Substitutions in a minibinder against pseudoazurin

The target is bacterial pseudoazurin: MLKQTVLATALILAAALNAEAATHEIKMLNNGKEGIMVFEPAYLKAAKGDTIKFVPTDPSHDVSSVVVPKGAKAFSAPLNKPLTIKVTEEGVYVYECKIHLPMAMVGVIQVGTPTNLKEAQDKSKEMSKTFAMNKDRLDKYLNQVK

The starting binder: QRTKKEILDSNRSFVKTMHKVFKQFKSDGKLTPILRSIFINDFKVNAEEMKKKYKKSGYKEFKELMEKYEKRAKQSQ

Folding the sequences together gives this model.
């Protein structure tokens, strides 16, 4: 009677879900997919703890936050300077290039649950009154928030 | 990393678009002093920054076009 018990080691690759923060780039462009004076991507969905890099790919752009969720710090960088932020608070972040605000150079970051979406939408209505062109641009980006 | 061709194509598209937008605002009577100042500054700053960033060769055409449009925007007062 010859029975060999082969111990089959089933390697269960439990993919440990490491909550490693991702790094996202937002380019500041003279001309992109959405037209002139854009952040690209203009709508970005990120996770809590992610890093956002604003990259001055083209000259003449700055970046400043306009709306941040409760507990988040406002952010800004001067003309032609990169900016790196870490998004630790869930919600909707609205930001602009101050120099090109009349051209609707704006963007949206959603981090997790959009806790302050109503506030961001109300601010968009006020900001859009100052746009000389692309008056619906910011609302288009905010409509992507789910 | 963008190629030299991609950079030149992007710059040409930008110049064309900025000039078109400027002309449309002027034609529509919507070229406010603030908006005019934005166009003047963009033509000037982009000419200067592109010269610095990409050296003189390969971007002379872009710089000359932006300087031309800066002058036209100043003359529209």
């Amino acid at each position: 009677m010859l029975k060999q018990t082969v111990l089959a080691t089933a390697l269960i690759l439990a993919a440990a879900l490491n909550a490693e923060a991702a790094t996202h780039e937002i380019k500041m462009l003279n001309n992109g997919k959405e037209g002139i004076m854009v952040f690209e991507p203009a709508y970005l969905k990120a996770a809590k703890g992610d890093t956002i890099k604003f990259v001055p790919t083209d000259p003449s752009h700055d970046v400043s936050s306009v709306v941040v969720p409760k507990g988040a710090k406002a952010f800004s960088a001067p003309l032609n300077k990169p900016l790196t932020i870490k998004v630790t608070e869930e919600g909707v972040y609205v930001y602009e290039c101050k120099i090109h605000l009349p051209m609707a150079m704006v963007g949206v970051i959603q981090v997790g649950t959009p806790t302050n979406l109503k506030e961001a939408q109300d601010k968009s209505k006020e900001m859009s009154k100052t746009f000389a062109m692309n008056k619906d641009r910011l609302d288009k980006y905010l409509n992507q928030v789910k | 990393q963008r190629t030299k061709k991609e950079i030149l194509d992007s710059n040409r598209s930008f110049v064309k678009t900025m000039h078109k937008v400027f002309k449309q605002f002027k034609s529509d009577g919507k070229l406010t002093p603030i908006l005019r100042s934005i166009f003047i500054n963009d033509f000037k700053v982009n000419a200067e920054e592109m010269k610095k960033k990409y050296k003189k060769s390969g971007y002379k055409e872009f710089k000359e076009l932006m300087e031309k449009y800066e002058k036209r925007a100043k003359q529209s007062q």

Every structure and binding effect described here was predicted by computation, and none was measured.

The first variant combined p.Met18Leu, p.Phe25Trp and p.Glu49Asp in the starting binder, which served as the parent. Met18 and Phe25, on the binder's first helix, had rested against target Met37 and against target Ala132 and Met133, respectively. Glu49, on the second helix, had touched target Pro59. The substitutions greatly reduced predicted affinity, and no reliable complex emerged. Each kept its general chemistry but changed size or shape, suggesting that fit mattered at one or more of these sites.

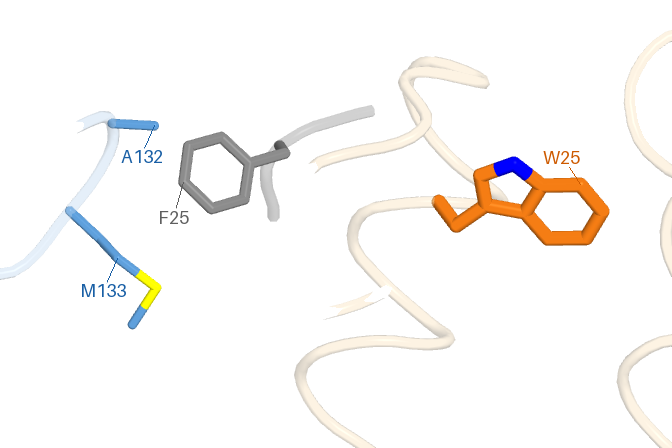
Binder p.Phe25Trp beside target Ala132 and Met133, with the old side chain gray, the new one orange and target residues blue. Throughout, dashed lines are the polar contacts of just the one model drawn; the text goes by what most predictions agree on, which may be fewer bonds.

Next came p.Ser13Asp, p.Met18Ile and p.Ile38Lys. In the parent, Ser13 had hydrogen-bonded to target Asn31, Met18 had met target Met37, and Ile38 had lain against target Pro102 and Met103. This variant was predicted to engage the target far less strongly, and its placement was uncertain. Burying a charged lysine against nonpolar side chains could have been costly, although the other changes may also have contributed.

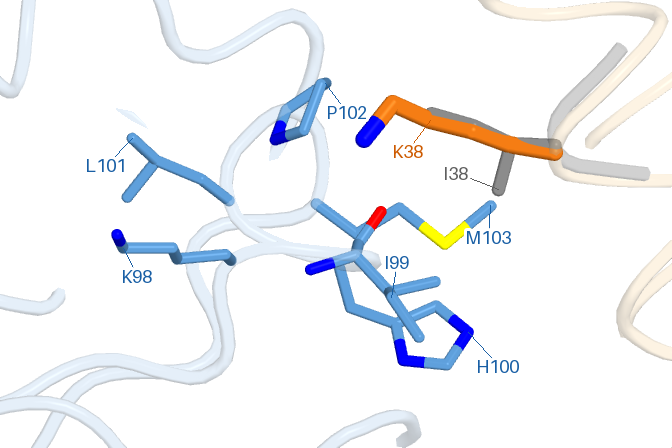
Binder p.Ile38Lys near target His100, Pro102 and Met103.

Another variant carried p.Thr17Trp, p.Asp42Ala and p.Asn46Gly. Thr17 had touched target Ile36, Asp42 had both leaned on and hydrogen-bonded to target His100, and Asn46 had bonded to target Asn30. Computed affinity decreased sharply relative to the parent, with no dependable binding arrangement. Alanine and glycine lack the side-chain groups for those bonds, glycine tends to loosen helices, and tryptophan may have crowded the space that held threonine.

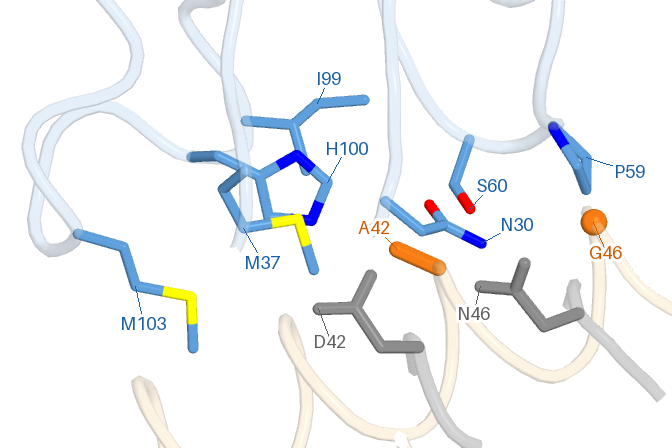
Binder p.Asp42Ala and p.Asn46Gly near target Asn30 and His100.

The substitutions p.Met18Gln, p.Asp42Glu and p.Glu49Lys altered the binder residues facing target Met37, His100 and Pro59, respectively. Once they were introduced, the modeled interaction weakened greatly, and the binder could not be positioned with confidence. Glutamine brought a polar amide to a nonpolar contact, glutamate lengthened the acid's reach, and lysine reversed a charge. Any of these might have disturbed the fit.

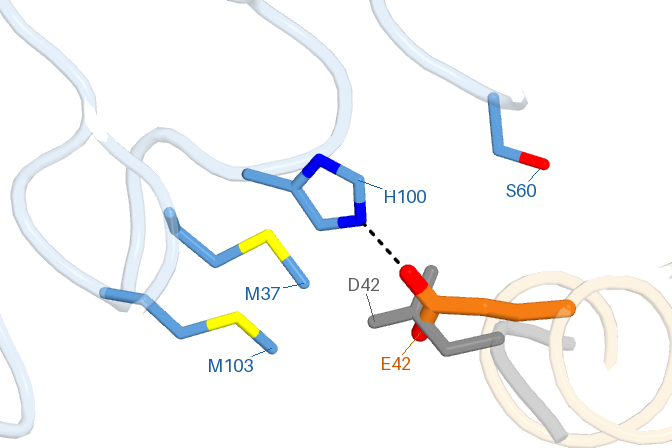
Binder p.Asp42Glu with target Met37, Ser60, His100 and Met103.

The set p.Ser10Asn, p.Lys26Ser and p.Lys56Ala replaced residues on the first two helices that had made no lasting contact with the target. The modeled complex suggested much tighter binding, and this variant became the parent. Asn10 now nestled against target Asn31 and hydrogen-bonded with it, including to its backbone, while Ser26 and Ala56 stayed clear. Binder Asn46 lost its bond to target Asn30. Asparagine reaches farther than serine and can both donate and accept hydrogen bonds, making it a plausible source of the gain, though it was not tested alone.

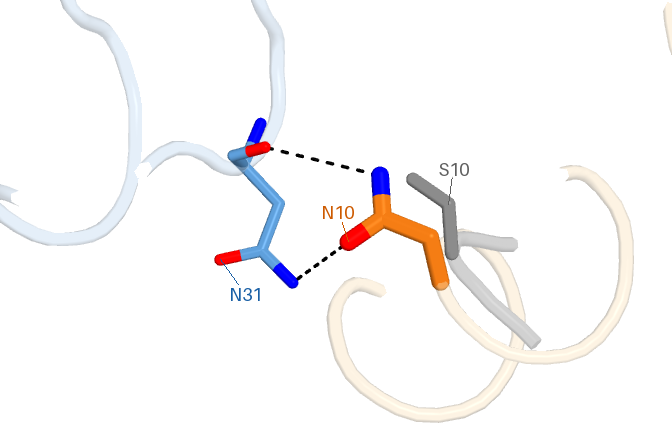
Binder p.Ser10Asn beside target Asn31.

This parent then received p.Met18Leu, p.Ala47Gly and p.Lys60Pro. Met18 had lain against target Ile36 and Met37, whereas binder Ala47 and Lys60, on the second and third helices, had no persistent partners. With these in the sequence, expected affinity was much lower, and no trustworthy complex formed. Glycine and proline may have destabilized the helices, and branched leucine may have fitted less well than flexible methionine.

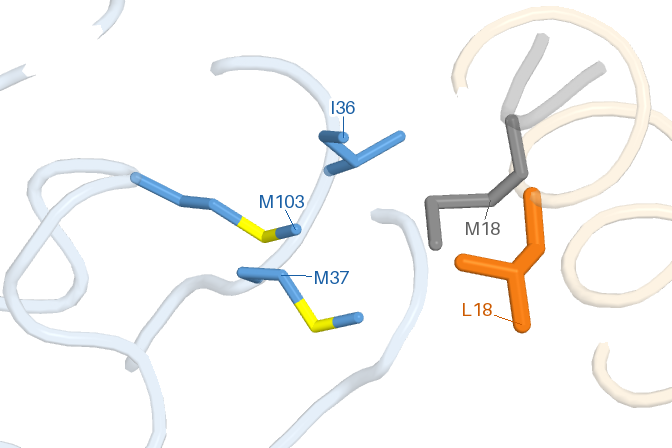
Binder p.Met18Leu near target Ile36, Met37 and Met103.

The next combination was p.Arg2Ile, p.Asn10Glu and p.Phe14Val. Arg2, in the binder's opening loop, had grazed target Thr57 and Asp58. Asn10 had bonded to target Asn31, and Phe14 had spread across target Asn30, Asn31, Ile36 and Met37. The substitutions markedly reduced predicted affinity and left the binder's position unresolved. Valine probably could not cover the same surface as the aromatic ring, while glutamate lacked asparagine's side-chain donor and isoleucine offered no charge to target Asp58.

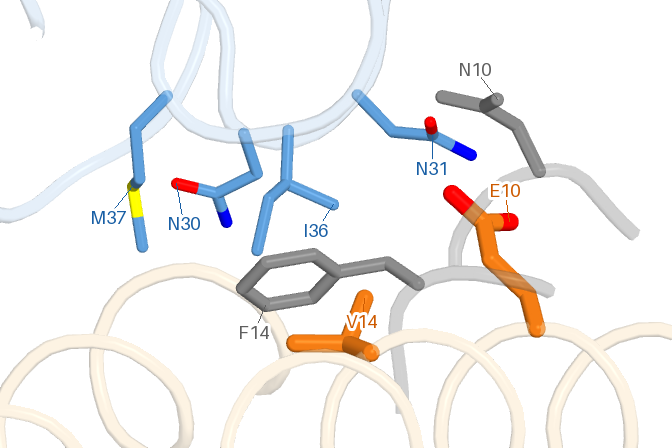
Binder p.Phe14Val and p.Asn10Glu with target Asn30, Asn31, Ile36 and Met37.

Another variant joined p.Asn10Ser, p.Met18Phe and p.Ile40Val. Asn10 had held target Asn31 and Met18 had touched target Ile36 and Met37, while Ile40 had no steady partner. In the model it engaged the target much less strongly than the parent did. Ser10 bonded to target Asp58 instead, and Phe18 and Val40 made no lasting contact. Binder Arg2 gained a salt bridge to target Asp58 and contacts with Thr57, but binder Phe14, Phe25 and Val45 lost target Ile36, Ala132 and Pro59, respectively. The new polar contacts apparently could not make up for poorer packing.

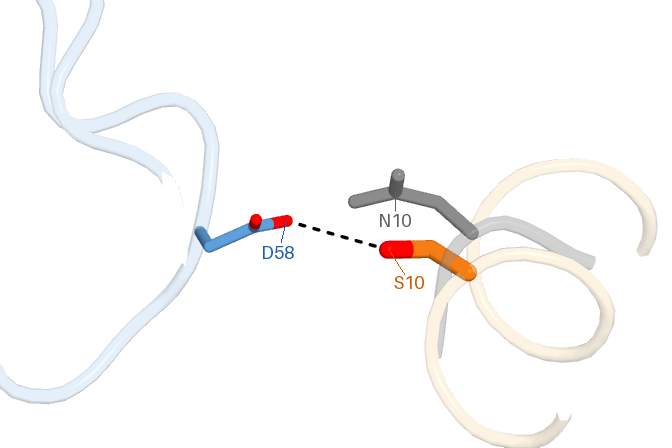
Binder p.Asn10Ser beside target Asp58.

The changes p.Phe25Leu, p.Leu35Gln and p.Val45Ala followed. Phe25 had covered target Ala132 and Met133, Leu35 had also met Ala132, and Val45 had rested on target Pro59. Predicted affinity decreased steeply relative to the parent, and no convincing arrangement was found. Making one nonpolar side chain polar while shrinking two others may have removed too much hydrophobic contact at once, but the individual costs could not be separated.

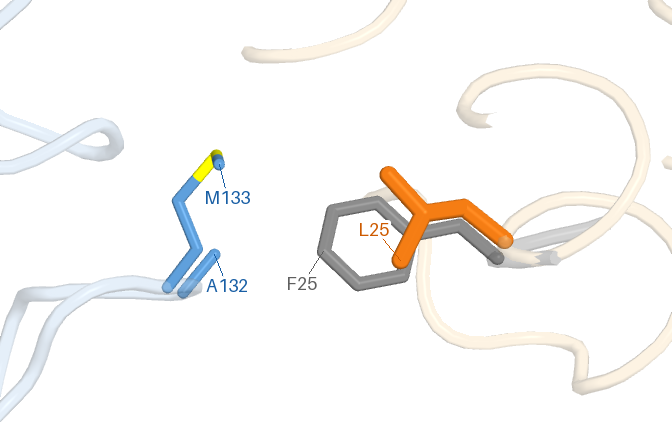
Binder p.Phe25Leu near target Ala132 and Met133.

Then came p.Ser13Thr, p.Thr17Ser and p.Phe39Trp. Ser13 had only brushed target Asn31, Thr17 had touched target Ile36, and Phe39 had lain against target Met103. Once these were introduced, the computed interaction weakened substantially. The binder shifted, leaving Thr13 without a partner and Ser17 against target Met133. Trp39 touched target Pro102 and Met103 and bonded to the backbone of target Ile99. Binder Ile38 also reached Ile99, while Met18 traded target Met37 for Met103 and Asn10 lost contacts with target Asn31. The larger ring may have made its new contacts at the expense of the first helix's alignment.

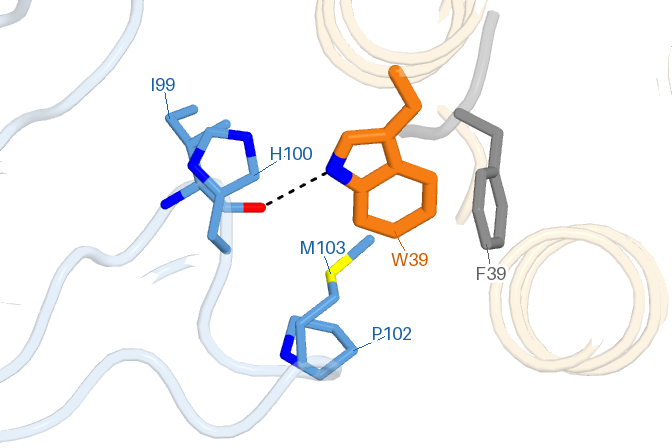
Binder p.Phe39Trp with target Ile99, Pro102 and Met103.

A further variant paired p.Met18Leu and p.Ala47Gly with p.Ser76Ala. Only Met18 had contacted the target steadily, at Ile36 and Met37. The modeled complex suggested much looser binding than the parent's. Leu18 merely skimmed target Ile36, and Gly47 and Ala76 made no stable contact. Binder Asn10 let go of target Asn31, although Leu35 reached target Met103 and Asn46 regained target Asn30. Since the loss recurred without proline at binder position 60, suspicion fell on leucine's shorter reach, glycine's flexibility, or both.

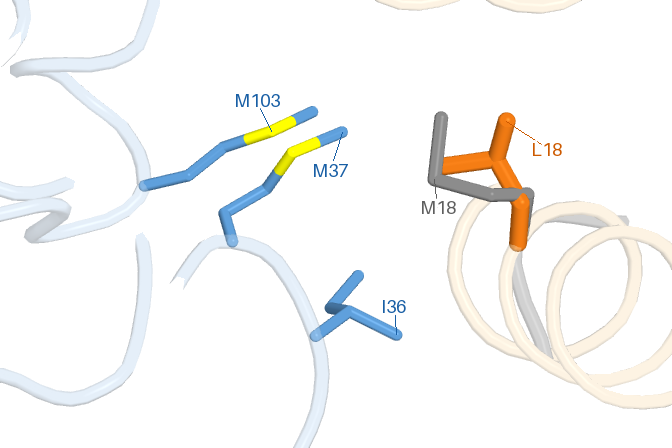
Binder p.Met18Leu with target Ile36, Met37 and Met103.

The substitutions p.Thr17Ala, p.Phe25Ile and p.Glu49Leu changed the residues that had touched target Ile36, target Ala132 and Met133, and target Pro59, respectively. With them in the sequence, predicted affinity was far lower. Ala17 scarcely reached Ile36 and Ile25 had no steady partner, while Leu49 kept the Pro59 contact. Binder Arg2 formed a salt bridge with target Asp58, but Asn10 lost target Asn31. The smaller side chains may together have left the first helix poorly seated.

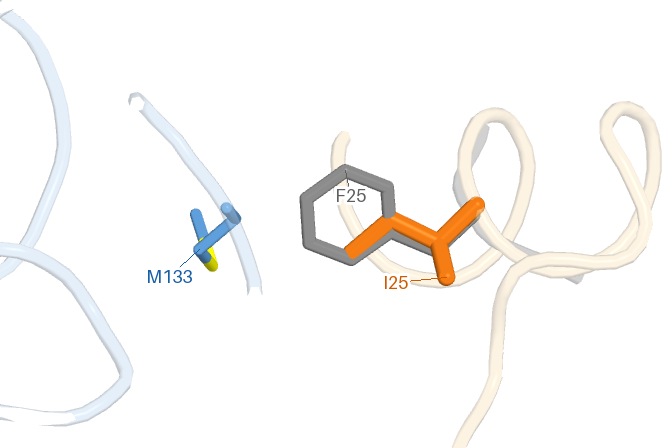
Binder p.Phe25Ile near target Met133.

Next were p.Phe14Tyr, p.Ile38Ser and p.Phe39Ile. Phe14 had covered target Asn30, Asn31, Ile36 and Met37. On the second helix, Ile38 had met target Pro102 and Met103, and Phe39 had shared Met103. These substitutions strongly reduced computed affinity, and the model gave no credible complex. Shrinking both neighbors probably stripped nonpolar cover from target Met103, so the result could not show whether tyrosine's added hydroxyl was tolerable.

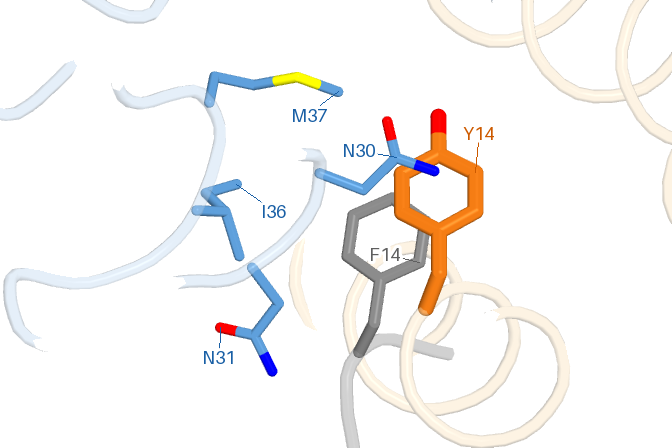
Binder p.Phe14Tyr with target Asn30, Asn31, Ile36 and Met37.

Another set comprised p.Arg2Lys, p.Asn10Ala and p.Leu35Glu. Arg2 had lightly touched target Thr57 and Asp58, Asn10 had bonded to target Asn31, and Leu35 had rested against target Ala132. The variant was expected to engage the target far less strongly than the parent, and its location remained uncertain. Lysine preserved the positive charge, so the likelier costs were the missing amide at binder position 10 and an acid facing the target's nonpolar alanine.

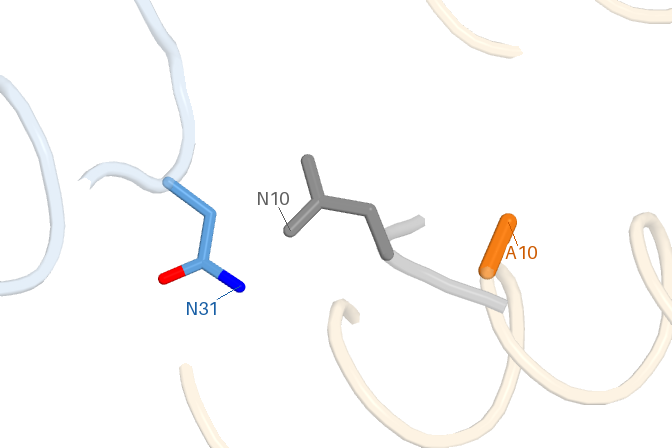
Binder p.Asn10Ala beside target Asn31.

The following variant carried p.Phe14Asn, p.Leu35Trp and p.Asp42Leu. Phe14 had spanned target Asn30, Asn31, Ile36 and Met37, and Leu35 had met target Ala132. Asp42 had touched target Met37 and hydrogen-bonded to target His100. Modeled affinity decreased greatly relative to the parent, without a well-defined complex. Exchanging a broad ring for a small amide and an acid for a hydrocarbon probably mismatched both sites, and tryptophan may have added crowding.

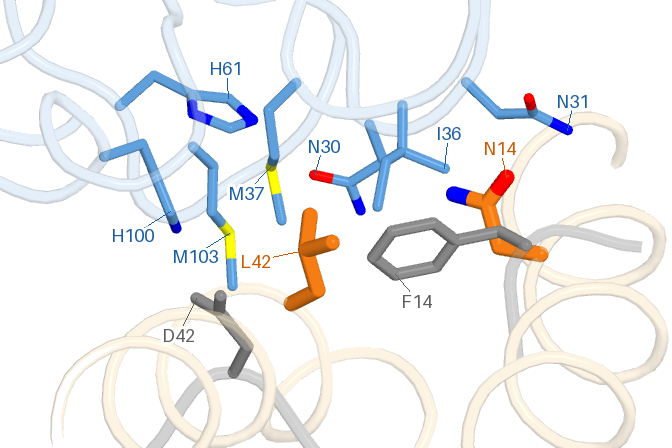
Binder p.Phe14Asn and p.Asp42Leu near target Asn31, Ile36, Met37 and His100.

The combination p.Arg2Ile, p.Ile38Leu and p.Asp42Gln replaced residues that had grazed target Thr57 and Asp58, lain on target Pro102 and Met103, and bonded to target His100, respectively. Once it was introduced, the predicted interaction weakened severely, and no reliable placement remained. Asp42 had now given way to alanine, glutamate, leucine and glutamine, always in unfavorable variants. This suggested that target His100 suited a short acidic partner, although other substitutions accompanied each attempt.

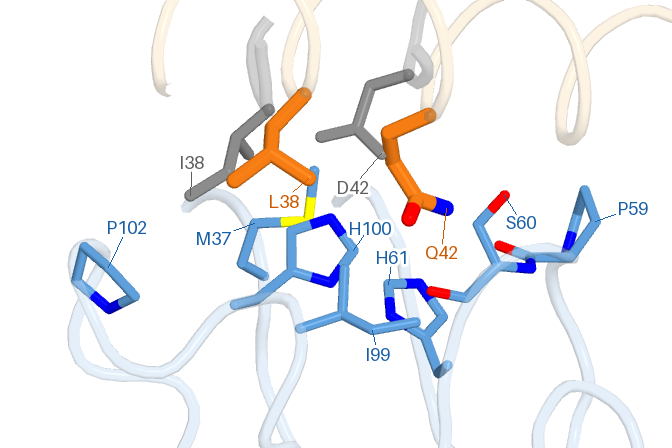
Binder p.Asp42Gln and p.Ile38Leu near target Met37, His100 and Pro102.

The substitutions p.Tyr59Arg, p.Lys68Leu and p.Ser76Ala lay in the binder's loop before the third helix and in that helix itself, where none of the old residues had steadily touched the target. The modeled complex suggested much tighter binding, and this variant became the parent. The new residues also stayed off the target. Elsewhere, binder Arg2 gained a salt bridge to target Asp58 and Asn46 bonded to target Asn30, while Asn10 kept only its bond to the backbone of target Asn31. These contacts did not readily explain so large a gain. Leucine and alanine favor helices and may have steadied the fold, though Ala76 had also appeared in an unfavorable variant.

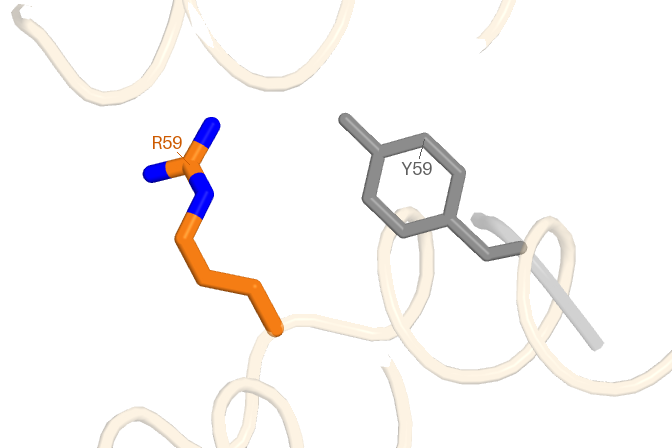
Binder p.Tyr59Arg, with no target residue close enough to be drawn.

This parent received p.Phe25Leu, p.Ile34Glu and p.Glu48Lys. Phe25 had rested on target Ala132 and Met133, while Ile34 and Glu48 had no lasting target contact. With these in the sequence, expected affinity was essentially unchanged, and the parent was retained. Leu25 just brushed target Ala132, and Glu34 and Lys48 stayed clear. Binder Met18 picked up target Met103 as Ile38 lost it. The ring at binder position 25 thus seemed dispensable here, so the earlier loss involving p.Phe25Leu may have come from its companions or its different parent.

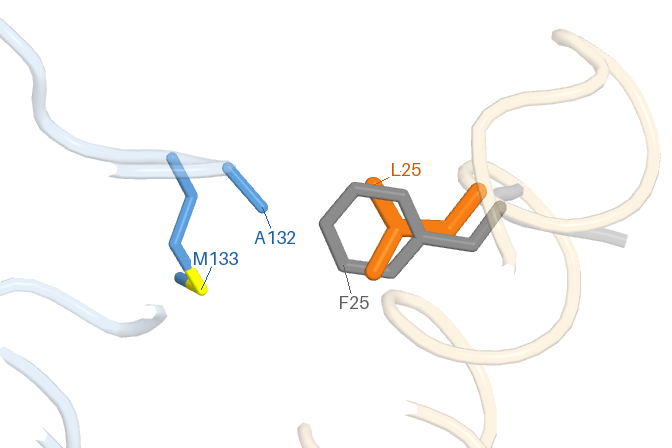
Binder p.Phe25Leu beside target Ala132 and Met133.

The best design carried p.Ser10Asn, p.Lys26Ser, p.Lys56Ala, p.Tyr59Arg, p.Lys68Leu and p.Ser76Ala. It had a confidently modeled interface and was predicted to bind far better than the starting binder.

Its sequence was: QRTKKEILDNNRSFVKTMHKVFKQFSSDGKLTPILRSIFINDFKVNAEEMKKKYKASGRKEFKELMELYEKRAKQAQ

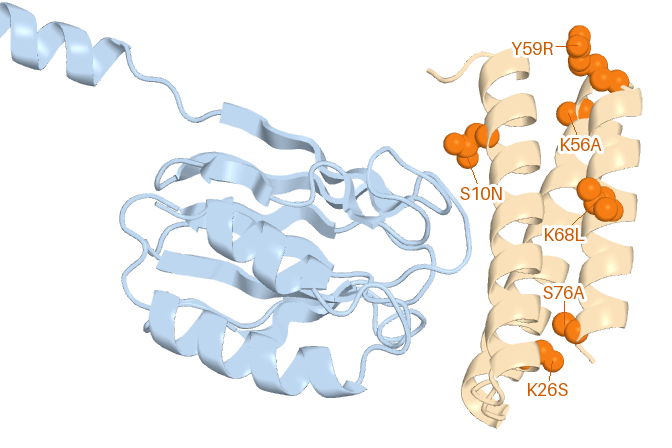
The final complex, with the target pale blue, the binder pale orange and side chains that differ from the start shown as orange spheres.

For this target, the predictions favored well-fitted nonpolar side chains on the binder's first two helices. Phe14 supplied a broad ring over target Asn30, Asn31, Ile36 and Met37, supported by compact Thr17 at Ile36 and flexible Met18 at Met37. Binder Ile38 and Phe39 covered the target's Pro102 and Met103 patch. Binder Val21, Phe25 and Leu35 met the target's Ala132 and Met133 patch, with some apparent latitude at position 25, and Val45 and Glu49 lay against target Pro59.

Among polar contacts, the predictions favored an amide at binder position 10 and a small hydroxyl at 13 for target Asn31, and a short acid at 42 for target His100. The best design also paired Arg2 with target Asp58 and Asn46 with target Asn30, though neither pairing ensured a good outcome. The models disfavored variants that replaced Phe14, Met18 or Asp42, put charged or polar groups at binder positions 35 and 38, introduced tryptophan at the interface, or placed glycine or proline in helices. Because substitutions always came in groups, these remained inferences. Both predicted gains came from keeping the existing contact residues and changing positions that had not yet touched the target steadily.